Engineer: The target is an endonuclease from Prokaryotic dsDNA virus sp., with this sequence: MSIRFENKKDLERENKAVSFFCKLYGFTFKKLGDNDVDFAIIKNNRIICYLEVKGRNRYLNDCYPLPVAIRKLLKLSDKRLNPVMLWACYDGIIFSRVELLKGEIKTGGRKPRVGSTNDIEIMAYYDKDKNLIEVKYEMQKL

The starting binder is a nanobody, numbered sequentially along its chain: DVQLVESGGGLVQPGGSLRLSCAASESITDSDVMAWYRQGPGEQRELVAVIFVGNRIKYADSVKGRFTISRDNAKNMVYLLMSNLRPEDTAVYYCNRPLSDPWGQGTQVTVSS

This is the structural model for those sequences.
């Protein structure tokens, strides 16, 4: 069943992250359907890019590597969408154009407890990299 | 649609300085996000510096403290002041509005002793 209820705080953090991303660029956004990429990013009534958001229950200084299930990345496989991946940490955001992401693909997940089936899926892991842009929520002057 | 033309590159010794310029064909304002990128030999293009809306500035870690991005809206110019240059800064440098525009021709910076 849907994970909507469990993730109320995650949804709030994700919405904050997208709003902050859009504020940085002067963009607006539209939430897309449940089977689509999460958001269309809009400027001057034109879609600029498509954006997928994932919550990361970590701070920016302790969030790497960034794991993402390959099934989520498949929603972003159409390069005509100019897709962006965005991680919502506690104290800020990390983002990159998907075409610039370079990660290690492995099987991942945890063995379930006794009496459960294995939950192994293919994951991408992204280390800190010059193409991952981190921005804290607090404004900082140079 | 704004056309952006980069200039100011050249050959410089390590420890030297250069100022790159980016001329815009139309007015630019503080509501435009402007950035500098670079691409070294055999490398992917990478962000060097960006001015977000509200003049929030972000630098790549590799250039922080050495490079300064700025703009002069009255002149329709964006600048990148590069100080204490190192051989690793050798690249073609591009000015761009992120996520929006195709890439220009860029300007070559070569740091060599």
């Amino acid at each position: 069943m849907s994970i909507r209820f469990e993730n109320k705080k995650d949804l709030e953090r994700e919405n904050k992250a997208v709003s902050f991303f859009c504020k940085l660029y002067g963009f607006t956004f539209k939430k897309l359907g449940d089977n689509d990429v999460d958001f269309a990013i809009i400027k001057n009534n034109r879609i600029i890019c498509y954006l997928e958001v994932k919550g990361r229950n970590r701070y920016l200084n302790d969030c790497y590597p960034l794991p993402v299930a390959i099934r989520k990345l498949l929603k972003l496989s159409d390069k005509r969408l100019n897709p962006v991946m965005l991680w919502a940490c506690y104290d800020g955001i990390i983002f990159s154009r998907v075409e610039l992401l370079k990660g290690e693909i492995k099987t991942g997940g945890r063995k379930p407890r006794v009496g459960s089936t294995n939950d192994i899926e293919i994951m991408a892991y992204y280390d800190k990299d010059k193409n991952l842009i981190e921005v804290k929520y607090e404004m900082q002057k140079l | 649609d704004v056309q952006l033309v980069e200039s100011g590159g050249g050959l410089v010794q390590p420890g030297g300085s250069l100022r790159l310029s980016c001329a815009a064909s139309e007015s630019i304002t503080d509501s435009d996000v402007m950035a500098w990128y670079r691409q070294g030999p055999g490398e992917q293009r990478e962000l060097v510096a960006v001015i977000f809306v509200g003049n929030r500035i972000k630098y790549a870690d590799s250039v922080k403290g050495r490079f300064t991005i700025s703009r002069d809206n009255a002149k329709n110019m964006v600048y990148l002041l590069m100080s204490n240059l190192r051989p690793e800064d050798t690249a073609v440098y591009y000015c761009n509005r992120p996520l929006s525009d195709p890439w220009g021709q860029g300007t070559q910076v070569t740091v060599s002793s």

Analyst: All structures and outcomes here are computed predictions, with no binding measurements behind them.

Engineer: What do the binder edits Val33Phe in CDR1 and Val53Trp in CDR2 do?

Analyst: The design ranks far worse, so the start remains the running best. Both valines rest against target Tyr25, and Val53 also touches target Leu24 and hydrogen-bonds to it, backbone to backbone. The variant has no reliable placement, perhaps because the rings crowd this patch.

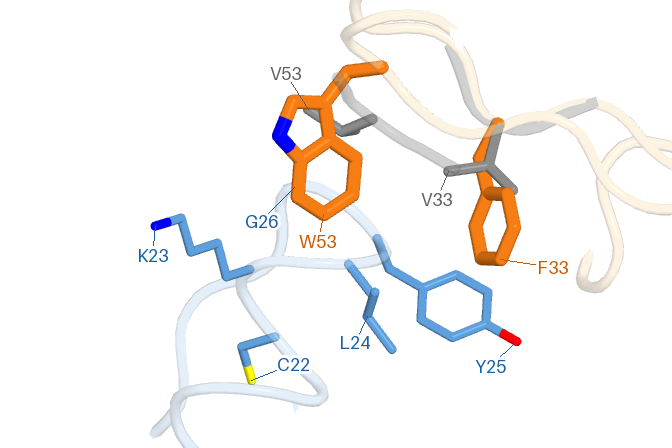
Val33Phe and Val53Trp overlaid on the earlier pose near target Leu24 and Tyr25, with old side chains gray, new ones orange and target residues blue. These views use one predicted model apiece and draw its polar contacts as dashes; the text counts only contacts that most of the models share.

Engineer: What about Arg56Glu in CDR2 with Leu99Ile in CDR3?

Analyst: Predicted affinity falls sharply, and no dependable pose emerges. In the running best, Arg56 touches target Val135 and hydrogen-bonds to the backbone of target Lys136, while Leu99 lies against the target's Tyr25, Phe27 and Arg97. Either the reversed charge or isoleucine's branching near the backbone could be responsible.

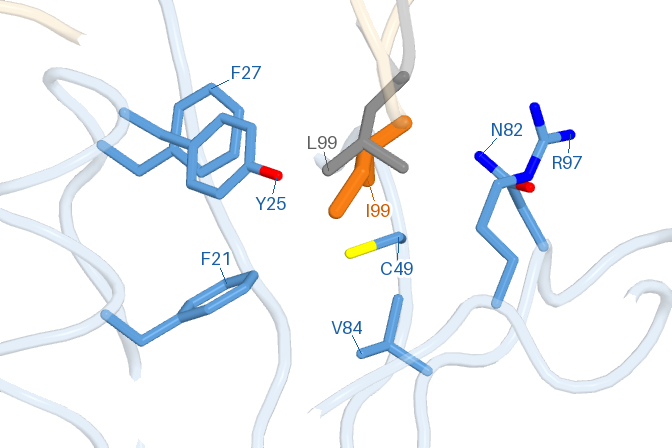
Leu99Ile beside target Tyr25, Phe27 and Arg97.

Engineer: And Lys58Arg in CDR2 with Leu99Phe?

Analyst: This ranks better and becomes the running best. Arg58 keeps lysine's hydrogen bond to the backbone of target Glu134. Phe99 retains leucine's contacts and also reaches the target's Phe21, Ile48, Cys49 and Val84, while binder Asp61 gains a salt bridge with target Lys128. Filling that hydrophobic pocket more fully may help, though neither edit is isolated.

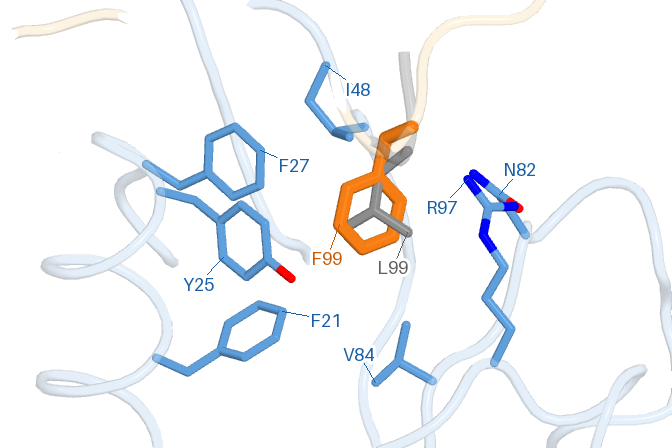
Leu99Phe among target Phe21, Tyr25, Phe27, Ile48 and Val84.

Engineer: How does the design fare with Phe52Thr and Val53Ala in CDR2, plus Phe99Leu?

Analyst: Far worse than the running best. Binder Phe52 spans the target's Leu24, Tyr25 and Val135, but threonine keeps only Tyr25, and Ala53 makes no lasting contact. The binder shifts, with Leu99 now by the target's Phe21, Val84 and Asn82, and the bonds from binder Arg58 and Asp61 disappear. Shrinking these side chains together probably removes too much hydrophobic surface.

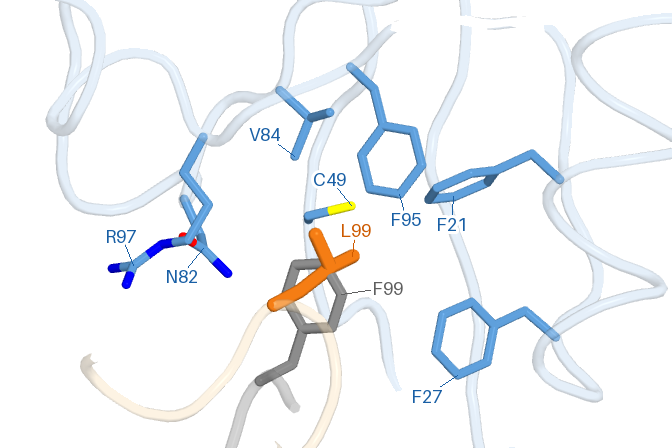
Phe99Leu near target Phe21, Asn82 and Val84.

Engineer: What happens with Pro98Ile and Phe99Tyr, both in CDR3?

Analyst: The ranking drops steeply, and the binder's position becomes uncertain. Pro98 sits against target Tyr25 in the running best. Replacing it may alter the loop's shape, or tyrosine's hydroxyl may be costly to bury in the pocket Phe99 occupies.

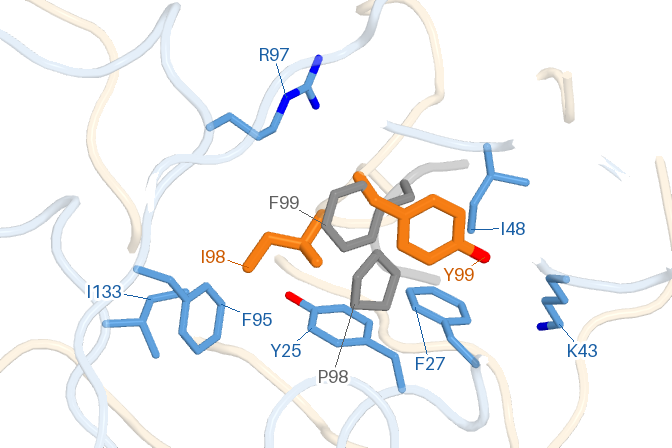
Pro98Ile and Phe99Tyr near target Tyr25, Phe27 and Ile48.

Engineer: What of Val53Ile with Arg58Lys?

Analyst: Predicted affinity rises, and both edits carry forward. Ile53 preserves valine's backbone bond and its contacts with target Leu24 and Tyr25, and extends to target Gly26. Lys58 bonds to the target's Glu134 backbone just as arginine does. The extra carbon at 53 plausibly improves the fit, though the lysine may contribute.

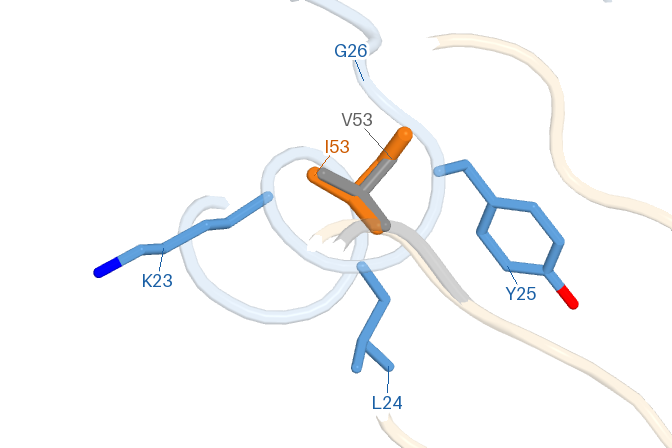
Val53Ile beside target Leu24, Tyr25 and Gly26.

Engineer: Suppose we take Ser31Met in CDR1 with Pro98Val?

Analyst: That ranks far below the running best. Met31 keeps serine's backbone hydrogen bond to target Lys43, and Val98 touches target Tyr25 as proline does. The contacts don't explain the drop.

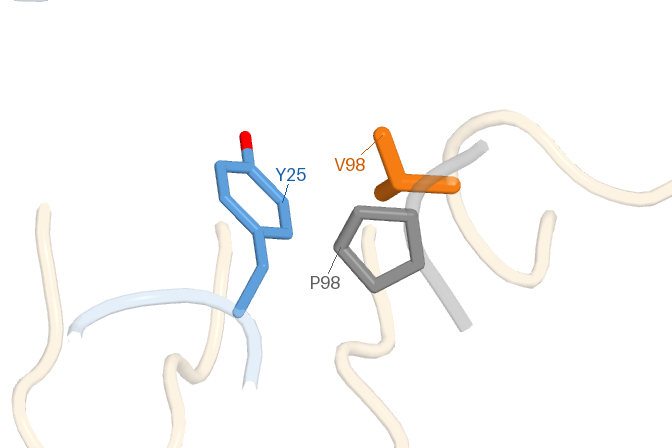
Pro98Val next to target Tyr25.

Engineer: How about Val33Trp, Phe52Leu and Ile53Phe?

Analyst: Predicted affinity falls a long way, with no trustworthy complex. All the original residues press on target Tyr25, and Phe52 and Ile53 also cover Leu24. As in the first round, rings at binder positions 33 and 53 may be too bulky, but the loss of Phe52's ring could matter too.

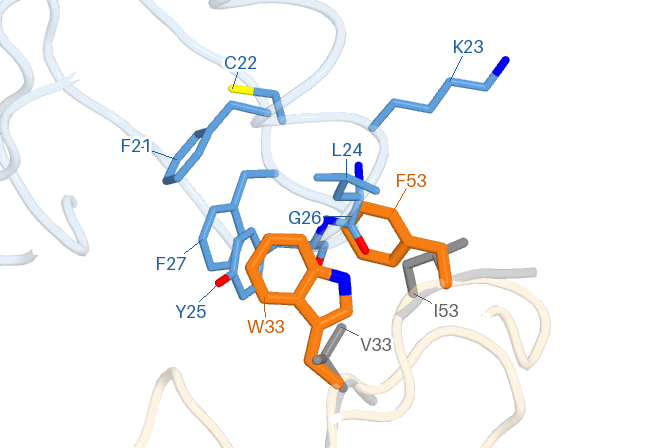
Val33Trp and Ile53Phe overlaid on the earlier pose by target Leu24, Tyr25 and Gly26.

Engineer: And Phe52Tyr with Phe99Trp?

Analyst: The pair ranks far worse, and the binder lands in a different pose. Tyr52 leaves the target's Leu24 patch for its Glu104, Tyr125 and Asp127, hydrogen-bonding to the last. Trp99 leaves the pocket for the target's Pro67, Gly109 and Arg110. The original site may not accommodate the added hydroxyl or the larger ring.

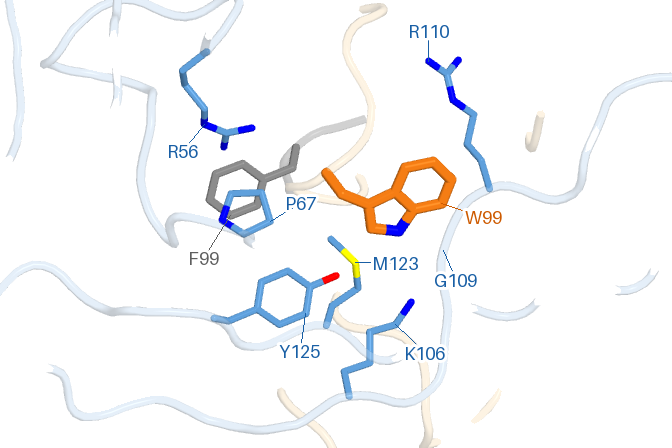
Phe99Trp with the two designs superimposed, near target Pro67, Gly109 and Arg110.

Engineer: What comes of Phe52Ala, Lys58Ser and Phe99Leu?

Analyst: A large fall in predicted affinity, and no settled pose. Alanine cannot cover target Leu24, Tyr25 and Val135 as Phe52 does, and serine is probably too short to reach the target's Glu134 backbone. Leucine at 99 already works in the starting model, so I suspect the CDR2 edits more.

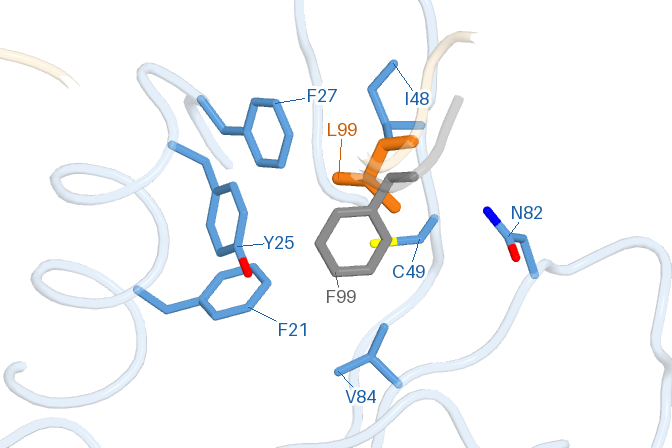
Phe99Leu overlaid on the earlier pose among target Phe21, Tyr25 and Phe27.

Engineer: Take Ser31Asp, Phe52Thr and Phe99Gly. What then?

Analyst: The variant ranks much worse and cannot be placed with confidence. Glycine has no side chain for the pocket around target Phe21 and Phe27, and threonine offers far less surface to target Leu24 and Tyr25. Whether Asp31 could keep serine's backbone bond to target Lys43 is unclear.

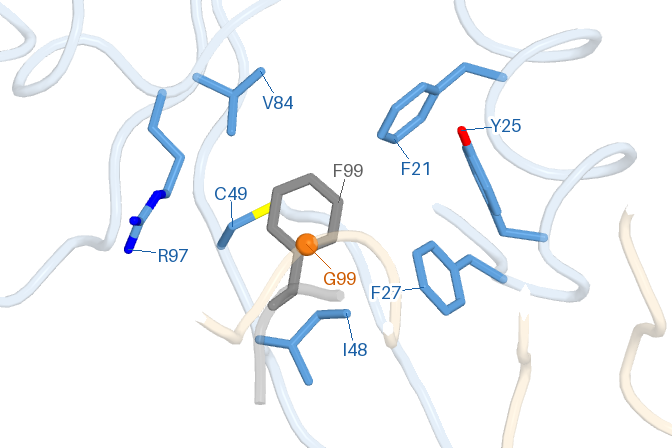
Phe99Gly near target Phe21, Tyr25, Phe27 and Val84.

Engineer: What about Ser31Asn, Pro98Asp and Phe99Leu?

Analyst: Predicted affinity rises, making this the running best. Asn31 keeps the backbone bond to target Lys43. Asp98 gives up proline's contact with target Tyr25 to touch Phe27 and form a salt bridge with Lys43. Leu99 covers less of the pocket, retaining the target's Phe21, Tyr25 and Arg97, but adds a backbone hydrogen bond to its Asn82.

Elsewhere, binder Tyr37 meets target Leu100, and binder Asp101 pairs with target Arg97 while nearing the like-charged target Glu99. The new salt bridges may outweigh the lost packing, but no edit can take sole credit.

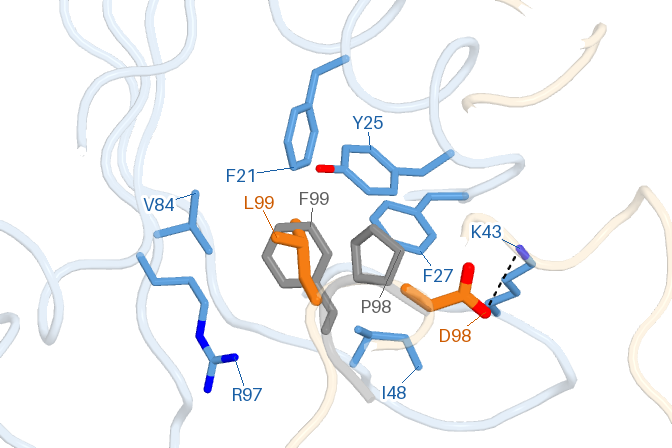
Pro98Asp and Phe99Leu near target Phe21, Tyr25, Phe27 and Lys43.

Engineer: How do Ile53Trp and Leu99Gln compare?

Analyst: They rank far worse, without a credible pose. Tryptophan may crowd the place Ile53 fills by target Leu24 and Gly26. Glutamine brings a polar amide to where Leu99 meets the rings of target Phe21 and Tyr25, which probably suits it poorly.

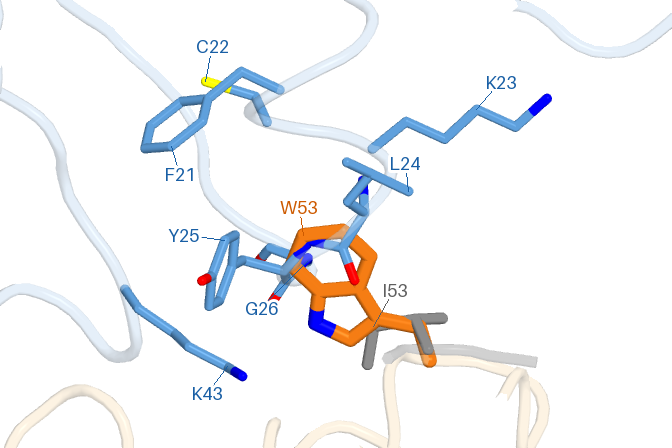
Ile53Trp overlaid on the earlier pose beside target Leu24, Tyr25 and Gly26.

Engineer: And Arg56Thr, with Asp98Asn and Asp101His in CDR3?

Analyst: Predicted affinity drops heavily. In the running best, Arg56 touches target Leu24, bonds to the Lys136 backbone and forms a salt bridge with Glu138, whereas Thr56 holds no stable contact. Asn98 only hydrogen-bonds to target Lys43. His101 touches target Asn82 and trades the salt bridge with target Arg97 for a backbone hydrogen bond. Each edit removes a charge pair, which likely explains the fall.

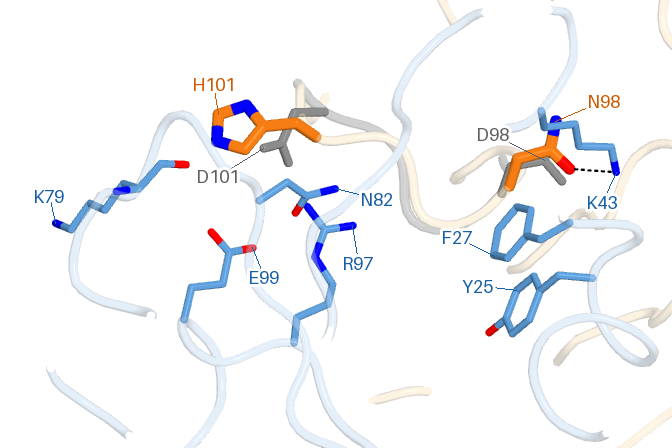
Asp98Asn and Asp101His near target Lys43, Asn82 and Arg97.

Engineer: What do Leu99Ala and its CDR3 neighbor Ser100Asp give?

Analyst: A much worse ranking and no convincing placement. Alanine would leave much of leucine's space by target Phe21 and Tyr25 empty. Ser100 makes a backbone hydrogen bond to target Arg97, and although aspartate might seem to suit an arginine, it also adds negative charge between binder Asp98 and Asp101.

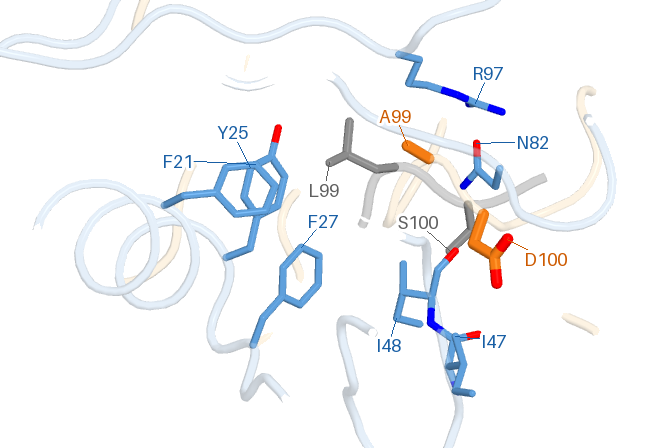
Leu99Ala and Ser100Asp overlaid on the earlier pose near target Phe21, Tyr25 and Arg97.

Engineer: How about Asp98Ser with Leu99Phe?

Analyst: Predicted affinity falls far below the running best. Ser98 still touches target Phe27 but loses Lys43. Phe99 adds target Phe27 and Val84 yet lacks the backbone bond to Asn82. Binder Trp103 also loses contact with target Arg97, and easing binder Asp101 away from target Glu99 does not compensate. Since Phe99 appears in earlier running bests, the missing salt bridge is the likelier cause.

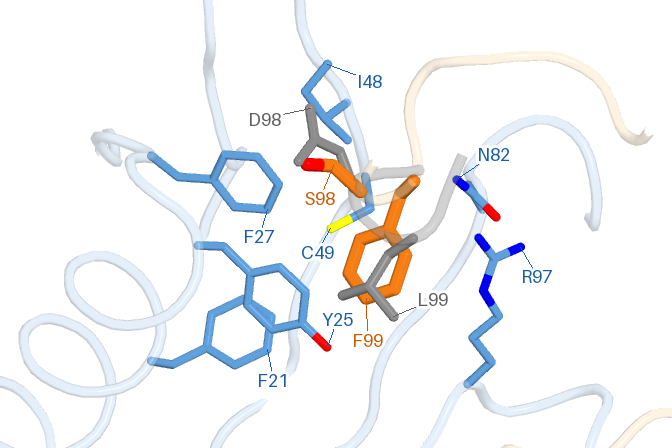
Asp98Ser and Leu99Phe near target Phe21, Tyr25, Phe27 and Arg97.

Engineer: Which design is best overall?

Analyst: The one from round twelve, which ranks far better than the start and has a confidently predicted interface. Its net edits are Ser31Asn, Val53Ile and Pro98Asp: DVQLVESGGGLVQPGGSLRLSCAASESITDNDVMAWYRQGPGEQRELVAVIFIGNRIKYADSVKGRFTISRDNAKNMVYLLMSNLRPEDTAVYYCNRDLSDPWGQGTQVTVSS

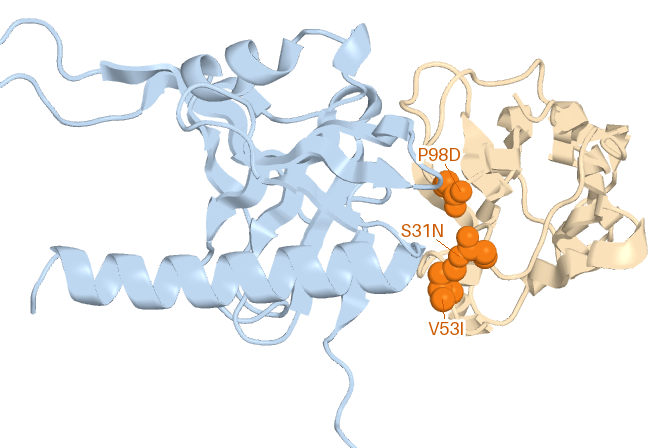
The final complex, with the target pale blue, the binder pale orange and side chains that differ from the start as orange spheres.

Engineer: So what does this target want from a binder?

Analyst: The predictions favor a closely fitted hydrophobic center around target Leu24 and Tyr25. On the binder, that means valine at 33, phenylalanine at 52 and isoleucine at 53, with its backbone bonded to target Leu24. Position 99 takes leucine or phenylalanine for the pocket by target Phe21, with leucine accompanying Asp98 in the best design.

Around that center, they favor complementary charges: binder Asp98 for target Lys43, Asp101 for target Arg97 and Arg56 for target Glu138, plus a long donor such as Lys58 for the target's Glu134 backbone. The framework takes part too, with binder Glu46 pairing with target Lys130 and Leu47 resting on target Ile133.

They disfavor rings at binder positions 33 and 53, replacing Phe52, tiny, polar or oversized residues at 99, and removing those salt bridges. Because every round combines edits, each preference is an inference.